# Designing a minibinder against a DUF4242 domain-containing protein

The target is a DUF4242 domain-containing protein from Pseudoxanthomonas winnipegensis.

Target sequence: MLLRRVTPCKTVRATIRLPRVHATSFEEAIVPKYVIERDIPGAGKLTPAELNGISQQSCSVLHGMGPQIQWLHSYVTDDKIYCVYIAPDEASVREHAAKGGFPANSVAQVRTVIDPTTAEA

Starting binder: SKKERELEELIDNMFMMMRIFIKALRDLIESGASKEKIERVLRGMERMIREFEEAIEKRIEEILQ

Here is the predicted structure of the unmutated complex.
């Protein structure tokens, strides 16, 4: 009897390869980006094994939801995890959280990204 | 089935999340953290449990349909 738990997550690298960077100007179908704030006390003390388990669950849910939602990366702080996703809408982000059992204390759509070069306008 | 596997994975993650919160509470108590900080974690855990209940109910409804 096979009890292998999980297919490995499809690689995040495949999503990074998407050629949106080449299309410089008129992409009508720009896929929105979201930042999710998750209150997870002690997140900064999670062990590699615990982070691995959390990551595997996220990837398993994403595999079931399809390629329109993609996890880019997350920032783990002392008591919160801030996740960055590409998704068609906020509802998809919240569906991922509900299906995975993750807190989604705040979901914010990214409207723009700024950096030091923005000061040069 | 696929939906039943998804429910099992959800439940596994919920238990993992509960263990994380319990560990955080233990660490706060052992380090002498303020009652306010401990209560904040407890309130977060209560909220998370309510969200777990809703998520499980939804998945069960999807399986029964």
């Amino acid at each position: 009897m096979l009890l292998r738990r999980v297919t490995p997550c499809k690689t995040v690298r495949a999503t990074i390869r998407l050629p949106r960077v080449h299309a410089t100007s008129f992409e009508e179908a720009i896929v929105p980006k979201y930042v999710i704030e998750r209150d997870i006390p002690g997140a900064g003390k999670l062990t590699p094994a615990e982070l691995n388990g959390i990551s595997q669950q996220s990837c398993s849910v994403l595999h079931g939801m399809g390629p329109q939602i993609q996890w880019l990366h997350s920032y783990v702080t002392d008591d919160k995890i801030y996740c960055v996703y590409i998704a068609p809408d906020e509802a998809s982000v919240r569906e991922h959280a509900a299906k995975g059992g993750f807190p989604a204390n705040s979901v914010a759509q990214v409207r723009t990204v700024i950096d030091p070069t923005t000061a040069e306008a | 089935s696929k939906k039943e596997r998804e429910l099992e994975e959800l439940i596994d993650n919920m238990f993992m999340m509960m263990r994380i919160f319990i560990k955080a509470l233990r660490d706060l108590i052992e380090s002498g953290a303020s009652k306010e900080k401990i209560e904040r974690v407890l309130r977060g855990m209560e909220r998370m449990i309510r969200e777990f209940e809703e998520a499980i109910e939804k998945r069960i409804e999807e399986i029964l349909q």

Every structure and binding effect described here is computed, not measured.

## Design 1

The starting binder is the first parent sequence, the best so far, against which a new design is judged. Its Leu10 rests on target Gly100, and its Phe21 and Ala24 on target Pro41. What follows from Leu10 to Arg, Phe21 to Ile and Ala24 to Val?

Prediction: The set is expected to hurt badly, and no reliable bound arrangement emerges. Adding charge at one nonpolar contact while reshaping others may spoil the fit.

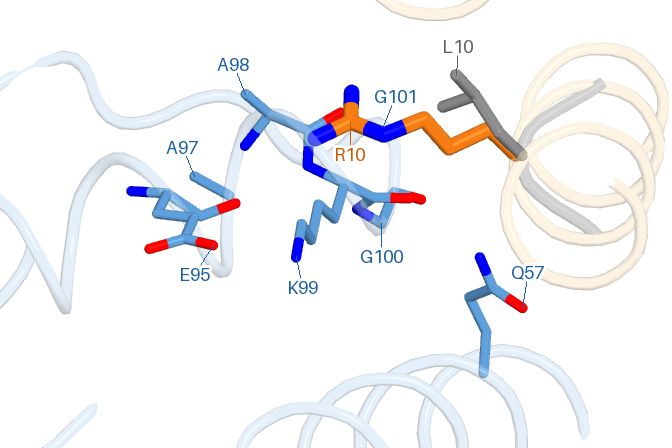
Leu10 to Arg, overlaid on the parent's pose near target Lys99 and Gly100, with the old side chain gray, the new one orange and target residues blue. Here and below, any dashes link polar atoms that lie close in one sampled model; some don't hold up in repeat predictions, and the text doesn't count them.

## Design 2

Binder Asn13 touches target Gln57, Gly100 and Phe102 and hydrogen-bonds to the backbone of Gly100 and Gly101. Binder Ala24 meets target Pro41, while Glu51 has no lasting partner. How do Asn13 to Asp, Ala24 to Phe and Glu51 to Ile fare?

Prediction: They are expected to reduce affinity sharply, leaving the binder's placement uncertain. Aspartate cannot donate asparagine's side-chain hydrogen bonds, and phenylalanine may crowd target Pro41.

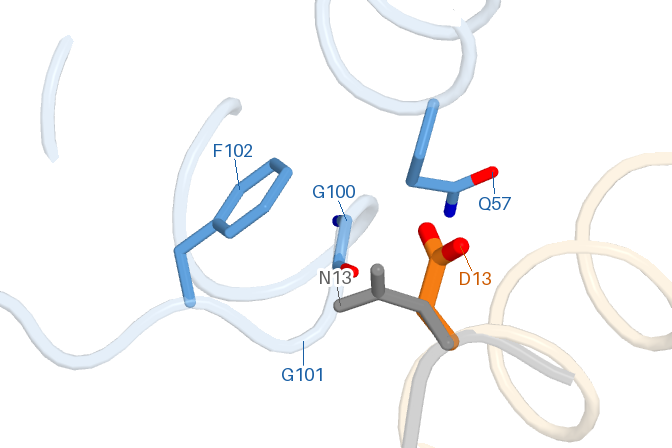
Asn13 to Asp, overlaid on the parent's pose beside target Gln57, Gly100, Gly101 and Phe102.

## Design 3

Binder Lys23 makes no stable contact with the target. Does Lys23 to Arg matter?

Prediction: This substitution is expected to enhance affinity greatly, and the design becomes the parent sequence. Arg23 forms a salt bridge with target Glu50, probably because its longer reach and broad guanidinium group suit the carboxylate. Binder Met17 also gains target Ile40, though Asn13 loses target Phe102 and Met16 loses target Gly53.

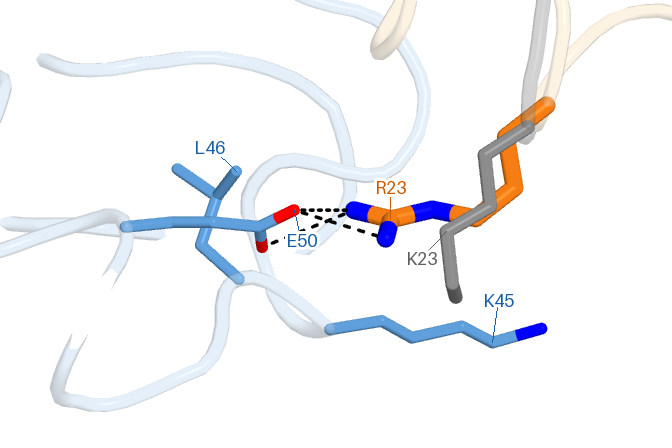
Lys23 to Arg near target Lys45, Leu46 and Glu50.

## Design 4

Binder Ile20 lies against target Leu46, Arg23 pairs with target Glu50, and Arg47 grazes target Asn105. What about Ile20 to Leu, Arg23 to Gln and Arg47 to Glu?

Prediction: Together they are expected to hurt severely, with no dependable complex modelled. Neutral glutamine cannot keep the salt bridge, a plausible cause, although the other substitutions may contribute.

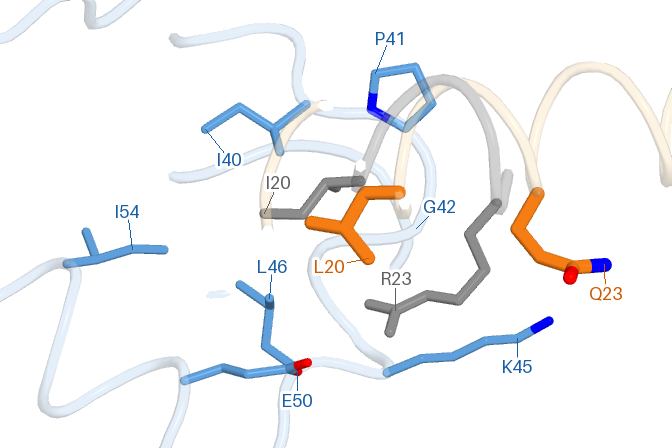
Ile20 to Leu and Arg23 to Gln near target Leu46, Glu50 and Ile54.

## Design 5

Binder Ser1 has no regular partner, Met17 nestles among target Ile40, Ile54 and Phe102, and Arg23 bridges to target Glu50. Where do Ser1 to Asp, Met17 to Leu and Arg23 to Lys lead?

Prediction: The trio is expected to reduce affinity steeply, and the binding mode becomes unclear. Returning to lysine undoes the earlier gain, and branched leucine may fit the hydrophobic patch less well than flexible methionine.

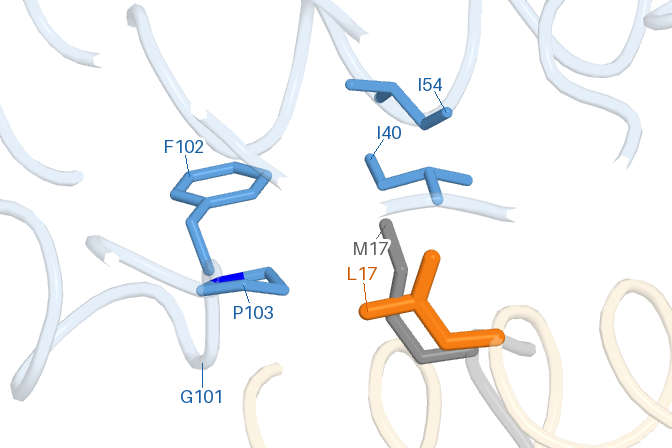
Met17 to Leu among target Ile40, Ile54 and Phe102.

## Design 6

Binder Asp12 has no persistent target contact. What does reversing its charge, Asp12 to Arg, do?

Prediction: It is expected neither to help nor to hurt, so the parent sequence stays. Arginine finds no partner either, suggesting that this position lies outside the interface.

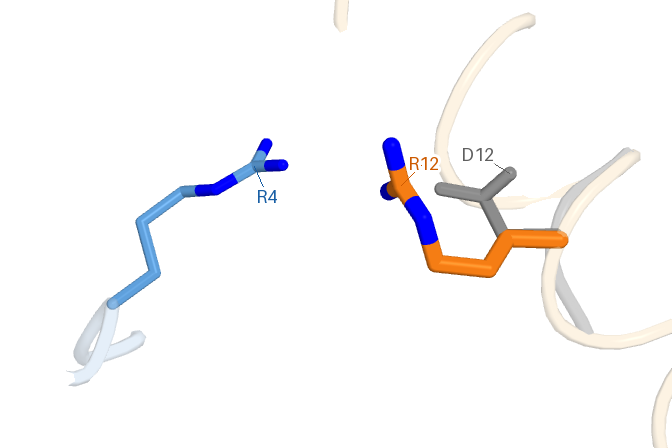
Asp12 to Arg, with target Arg4.

## Design 7

Binder Phe21 covers target Ile40 and Pro41, Gly44 has no steady partner, and Phe52 leans on target Gly101. What comes of Phe21 to Val, Gly44 to Ile and Phe52 to Asn?

Prediction: The combination is expected to help, and all three substitutions enter the parent sequence. Val21 only brushes target Pro41 and Asn52 has no firm contact, but Ile44 packs against target Asp39 and Pro41. Binder Met48 gains target Pro103, and Glu8 gains target Met1. The second helix may be taking over packing from the lost rings, though no substitution is tested alone.

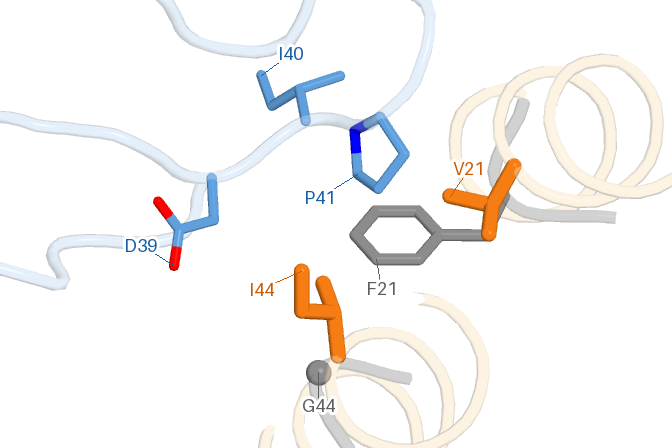
Phe21 to Val and Gly44 to Ile beside target Asp39, Ile40 and Pro41.

## Design 8

Binder Glu8 touches target Met1 and pairs with target Arg5, while Ala24 and Val41 both meet target Pro41. What is the effect of Glu8 to Asn, Ala24 to Asn and Val41 to Phe?

Prediction: These are expected to hurt greatly, and no convincing complex results. Every design that enlarges Ala24 has fared badly, hinting at tight space around target Pro41, but other substitutions always come with it.

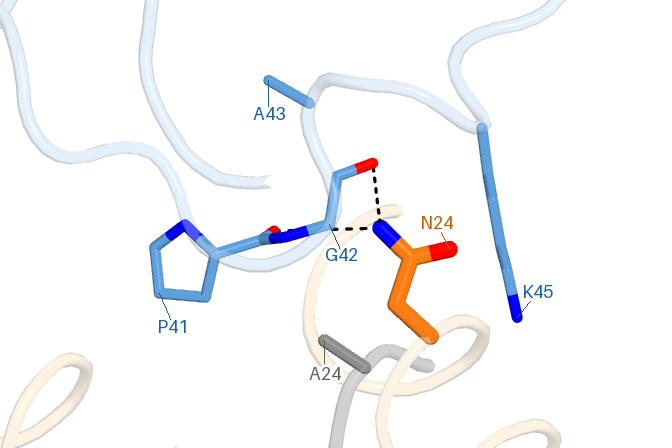
Ala24 to Asn near target Pro41, Gly42 and Lys45.

## Design 9

Binder Asn13 touches target Gln57 and hydrogen-bonds to the backbone of target Gly100 and Gly101. How much changes with Asn13 to Gly?

Prediction: Affinity is expected to stay about the same, and the parent sequence is kept. Gly13 only skims those residues, and binder Glu8, Leu10 and Asp27 lose contacts. Binder Glu9, however, gains a backbone hydrogen bond with target Gln57 and packing against Ser60 and Val61, which may compensate.

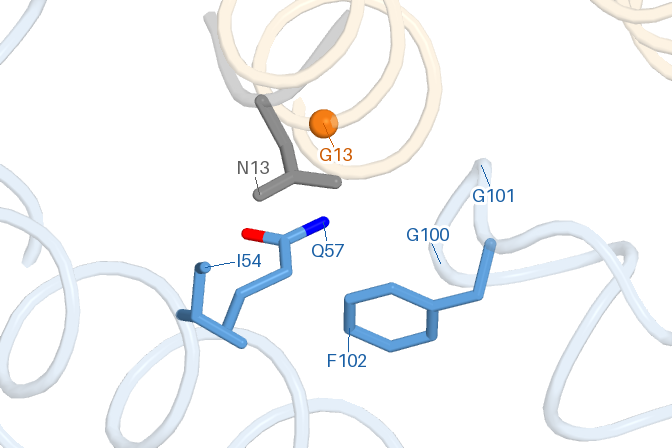
Asn13 to Gly near target Gln57, Gly100 and Gly101.

## Design 10

Binder Asp27 forms a salt bridge with target Lys45, Ile44 sits on target Asp39 and Pro41, and Glu51 grazes target Pro103. What happens with Asp27 to Gln, Ile44 to His and Glu51 to Met?

Prediction: This design is expected to reduce affinity markedly and has no well-defined placement. Polar histidine may be a poor replacement for isoleucine against the proline ring, and the salt bridge is given up too.

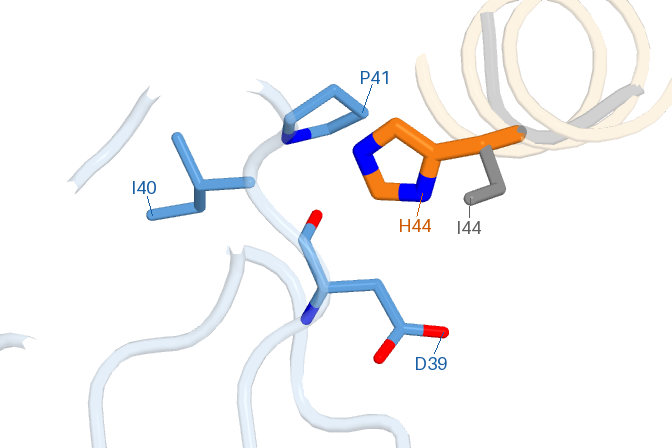
Ile44 to His, overlaid on the parent's pose beside target Asp39, Ile40 and Pro41.

## Design 11

Binder Glu9 touches target Arg5 and hydrogen-bonds to Ser60. Binder Asp27 pairs with target Lys45, and Ala55 just reaches target Ala98. How do Glu9 to Asp, Asp27 to Asn and Ala55 to Arg compare?

Prediction: They are expected to make little difference and are not kept. Asp9 and Asn27 make only faint contact, and binder Glu8, Leu10 and Met48 lose packing. Arg55 may offset this by lying against target Ala98 and hydrogen-bonding to the backbone of target Phe102.

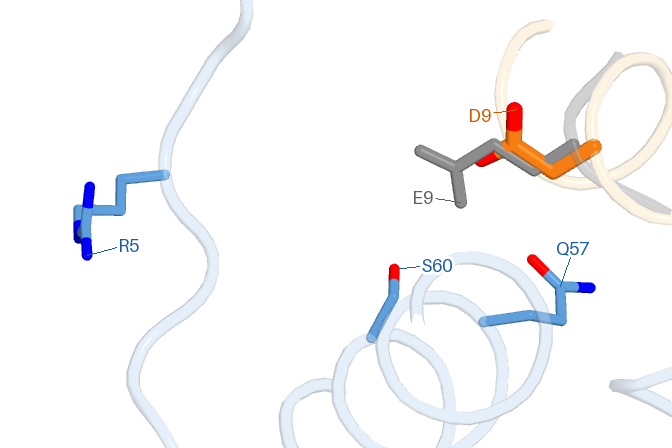
Glu9 to Asp near target Arg5, Gln57 and Ser60.

## Design 12

Binder Glu9 contacts target Arg5 and Ser60, Asn13 contacts target Gln57 and the Gly100–Gly101 backbone, and Arg59 brushes target Lys99. What do Glu9 to Ile, Asn13 to Gly and Arg59 to Gln bring?

Prediction: The set is expected to enhance affinity and becomes the parent sequence. Ile9 packs against target Ser60 and makes a backbone hydrogen bond with Gln57, while Gly13 and Gln59 touch the target only lightly. Binder Glu6 gains a salt bridge with target Lys99, Leu10 shifts from target Gly100 to Lys99, and Met16 gains target Gln57. Binder Glu8 loses target Met1, and the Asp27 salt bridge goes.

Gly13 alone was neutral, so the gain probably needs at least one of its companions, perhaps to reseat the first helix.

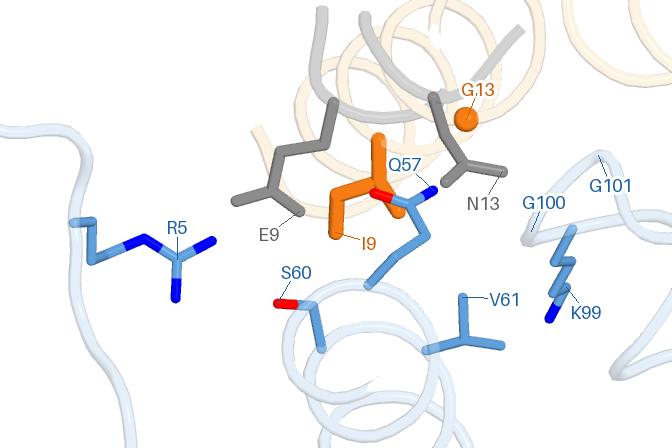
Glu9 to Ile and Asn13 to Gly near target Gln57, Ser60, Gly100 and Gly101.

## Design 13

Binder Ile9 engages target Gln57 and Ser60, Gly13 skims target Gln57, Gly100 and Gly101, and Asn52 now grazes target Gly101. What results from Ile9 to Glu, Gly13 to Asn and Asn52 to Trp?

Prediction: Affinity is expected to hold roughly steady, so the parent sequence stands. Glu9 hydrogen-bonds to target Ser60, Asn13 to the Gly100 backbone, and Trp52 to the backbone of Gly101, on which it also packs. The binder regains its salt bridge with target Lys45 but loses the one with Lys99. The two sets of contacts seem comparably useful.

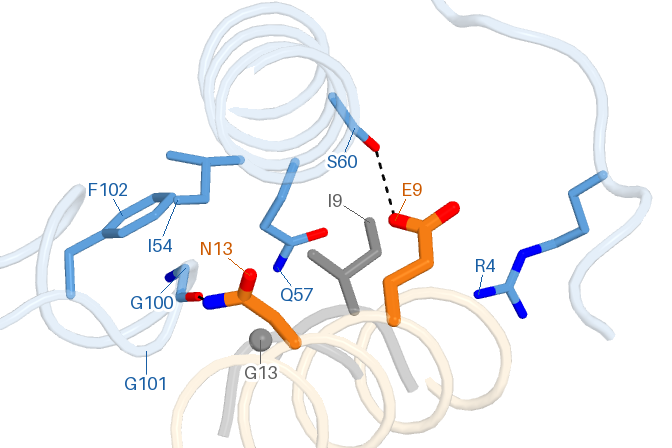
Ile9 to Glu and Gly13 to Asn near target Gln57, Ser60 and Gly100.

## Design 14

Binder Gln59 lightly touches target Lys99. Does Gln59 to Ile alter anything?

Prediction: No clear change in affinity is expected, and Gln59 stays. Ile59 has no lasting contact, although binder Glu6 adds packing against target Lys99. Position 59 appears peripheral.

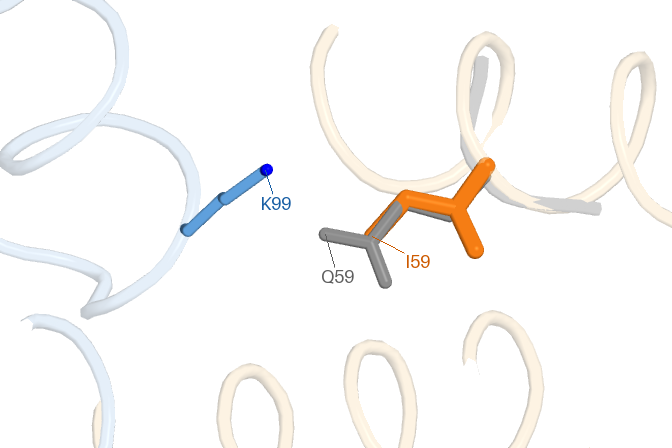
Gln59 to Ile near target Lys99.

## Design 15

Binder Asp27 now only grazes target Lys45. What about Asp27 to Val?

Prediction: The substitution is expected to be neutral and is not adopted. Val27 finds no partner, and the marginal contact it replaces was probably worth little.

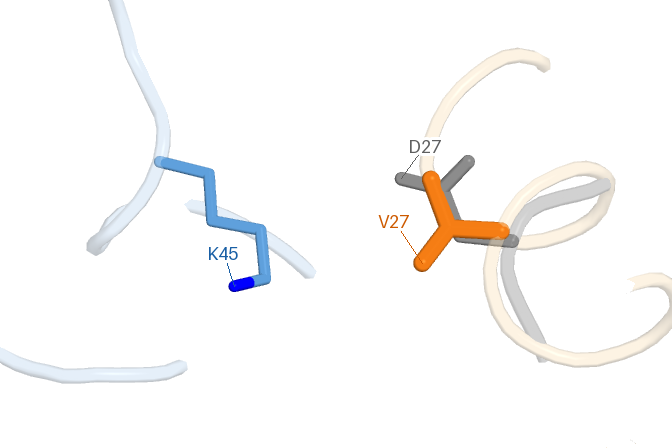
Asp27 to Val near target Lys45.

## Design 16

Binder Ile20 rests on target Leu46 and Ile54, Asp27 brushes target Lys45, and Ile44 meets target Asp39 and Pro41. How do Ile20 to Arg, Asp27 to Leu and Ile44 to Leu turn out?

Prediction: They are expected to hurt heavily, with no trustworthy bound arrangement. Pushing arginine's charge into a hydrophobic patch is a likely cause, and leucine may also fit differently at 44. Position 27 is less suspect, having tolerated valine.

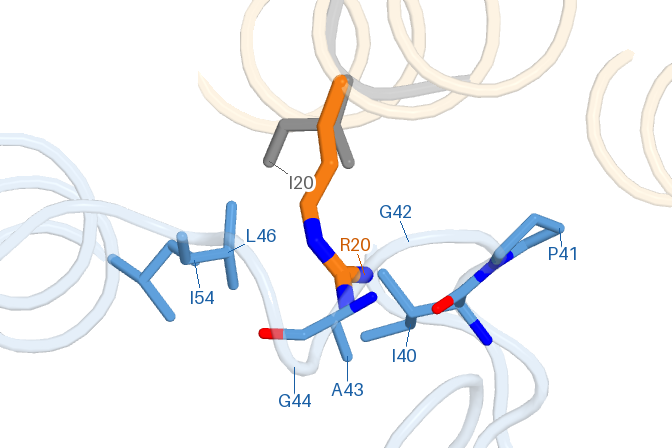
Ile20 to Arg, overlaid on the parent's pose near target Ile40, Leu46 and Ile54.

## Design 17

Binder Glu6 forms a salt bridge with target Lys99. What does the shorter acid in Glu6 to Asp do?

Prediction: It is expected to leave affinity much as it is, and Glu6 remains. Asp6 hardly reaches target Lys99, and binder Lys2 comes close to that like charge. This salt bridge therefore seems to contribute little.

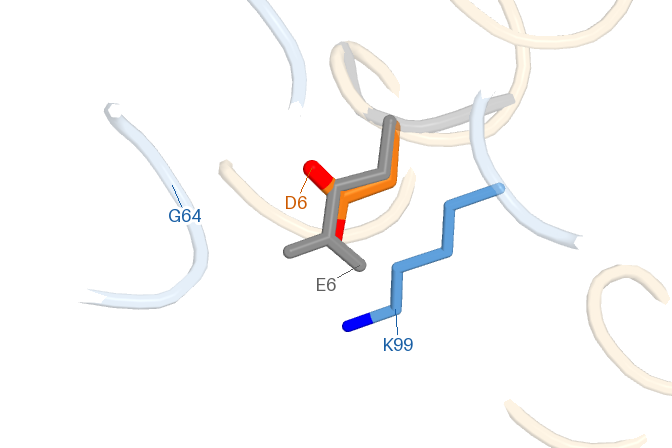
Glu6 to Asp near target Gly64 and Lys99.

## Design 18

Binder Leu10 lies against target Lys99, Ile20 against target Leu46 and Ile54, and Asn52 grazes target Gly101. What follows from Leu10 to Ile, Ile20 to Leu and Asn52 to Ala?

Prediction: The three are expected to reduce affinity greatly, and the parent sequence stays. Ile10 keeps its partner, Leu20 keeps its own and adds target Glu50, Ala52 loses touch, and the Glu6 salt bridge disappears. These contacts do not explain so large a drop. Leu20 also appears in design 4, so side-chain shape there may matter.

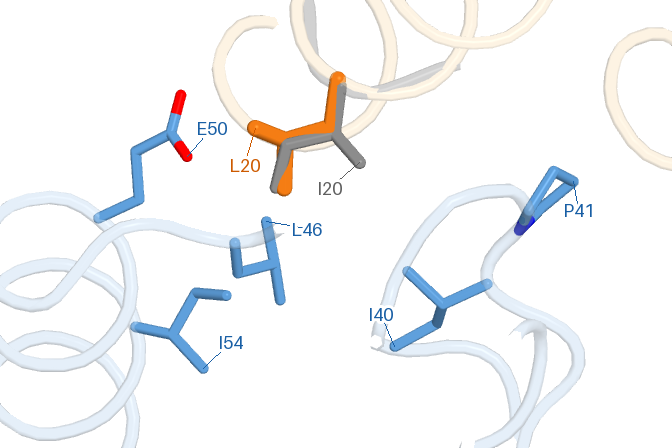
Ile20 to Leu near target Leu46, Glu50 and Ile54.

## What the predictions favor

Design 12 is the best overall and is predicted to bind far better than the start. It carries Glu9 to Ile, Asn13 to Gly, Phe21 to Val, Lys23 to Arg, Gly44 to Ile, Phe52 to Asn and Arg59 to Gln.

Final binder: SKKERELEILIDGMFMMMRIVIRALRDLIESGASKEKIERVLRIMERMIRENEEAIEKQIEEILQ

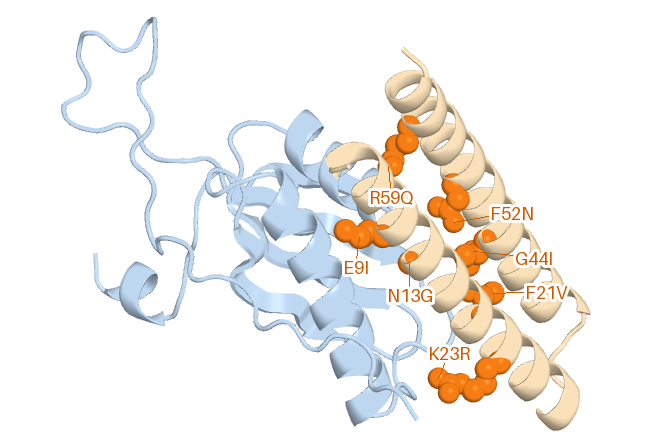
The whole final complex, with the target pale blue, the binder pale orange and side chains that differ from the start as orange spheres.

The predictions favor a hydrophobic center with a well-placed charge beside it. Binder Met16, Met17 and Ile20 cover the patch formed by target Ile40, Leu46, Ile54 and Phe102. Arginine at binder position 23, paired with target Glu50, is the only gain traced to a single substitution.

Target Pro41 appears to want close nonpolar packing from a small Ala24 and the branched Val41 and Ile44, with binder Met48 nearby on target Ile40 and Pro103. Toward target Gln57, Ser60 and Lys99, binder Ile9 and Leu10 work alongside Gly13, although a more polar arrangement with Trp52 does about as well. Binder positions 6, 12, 27 and 59 tolerate the single substitutions tried.

The predictions argue against giving up Arg23. They also caution against enlarging Ala24, putting charge into the hydrophobic center, or replacing Met17, Ile20 or Ile44 even with leucine, though each of these warnings comes from designs with several substitutions.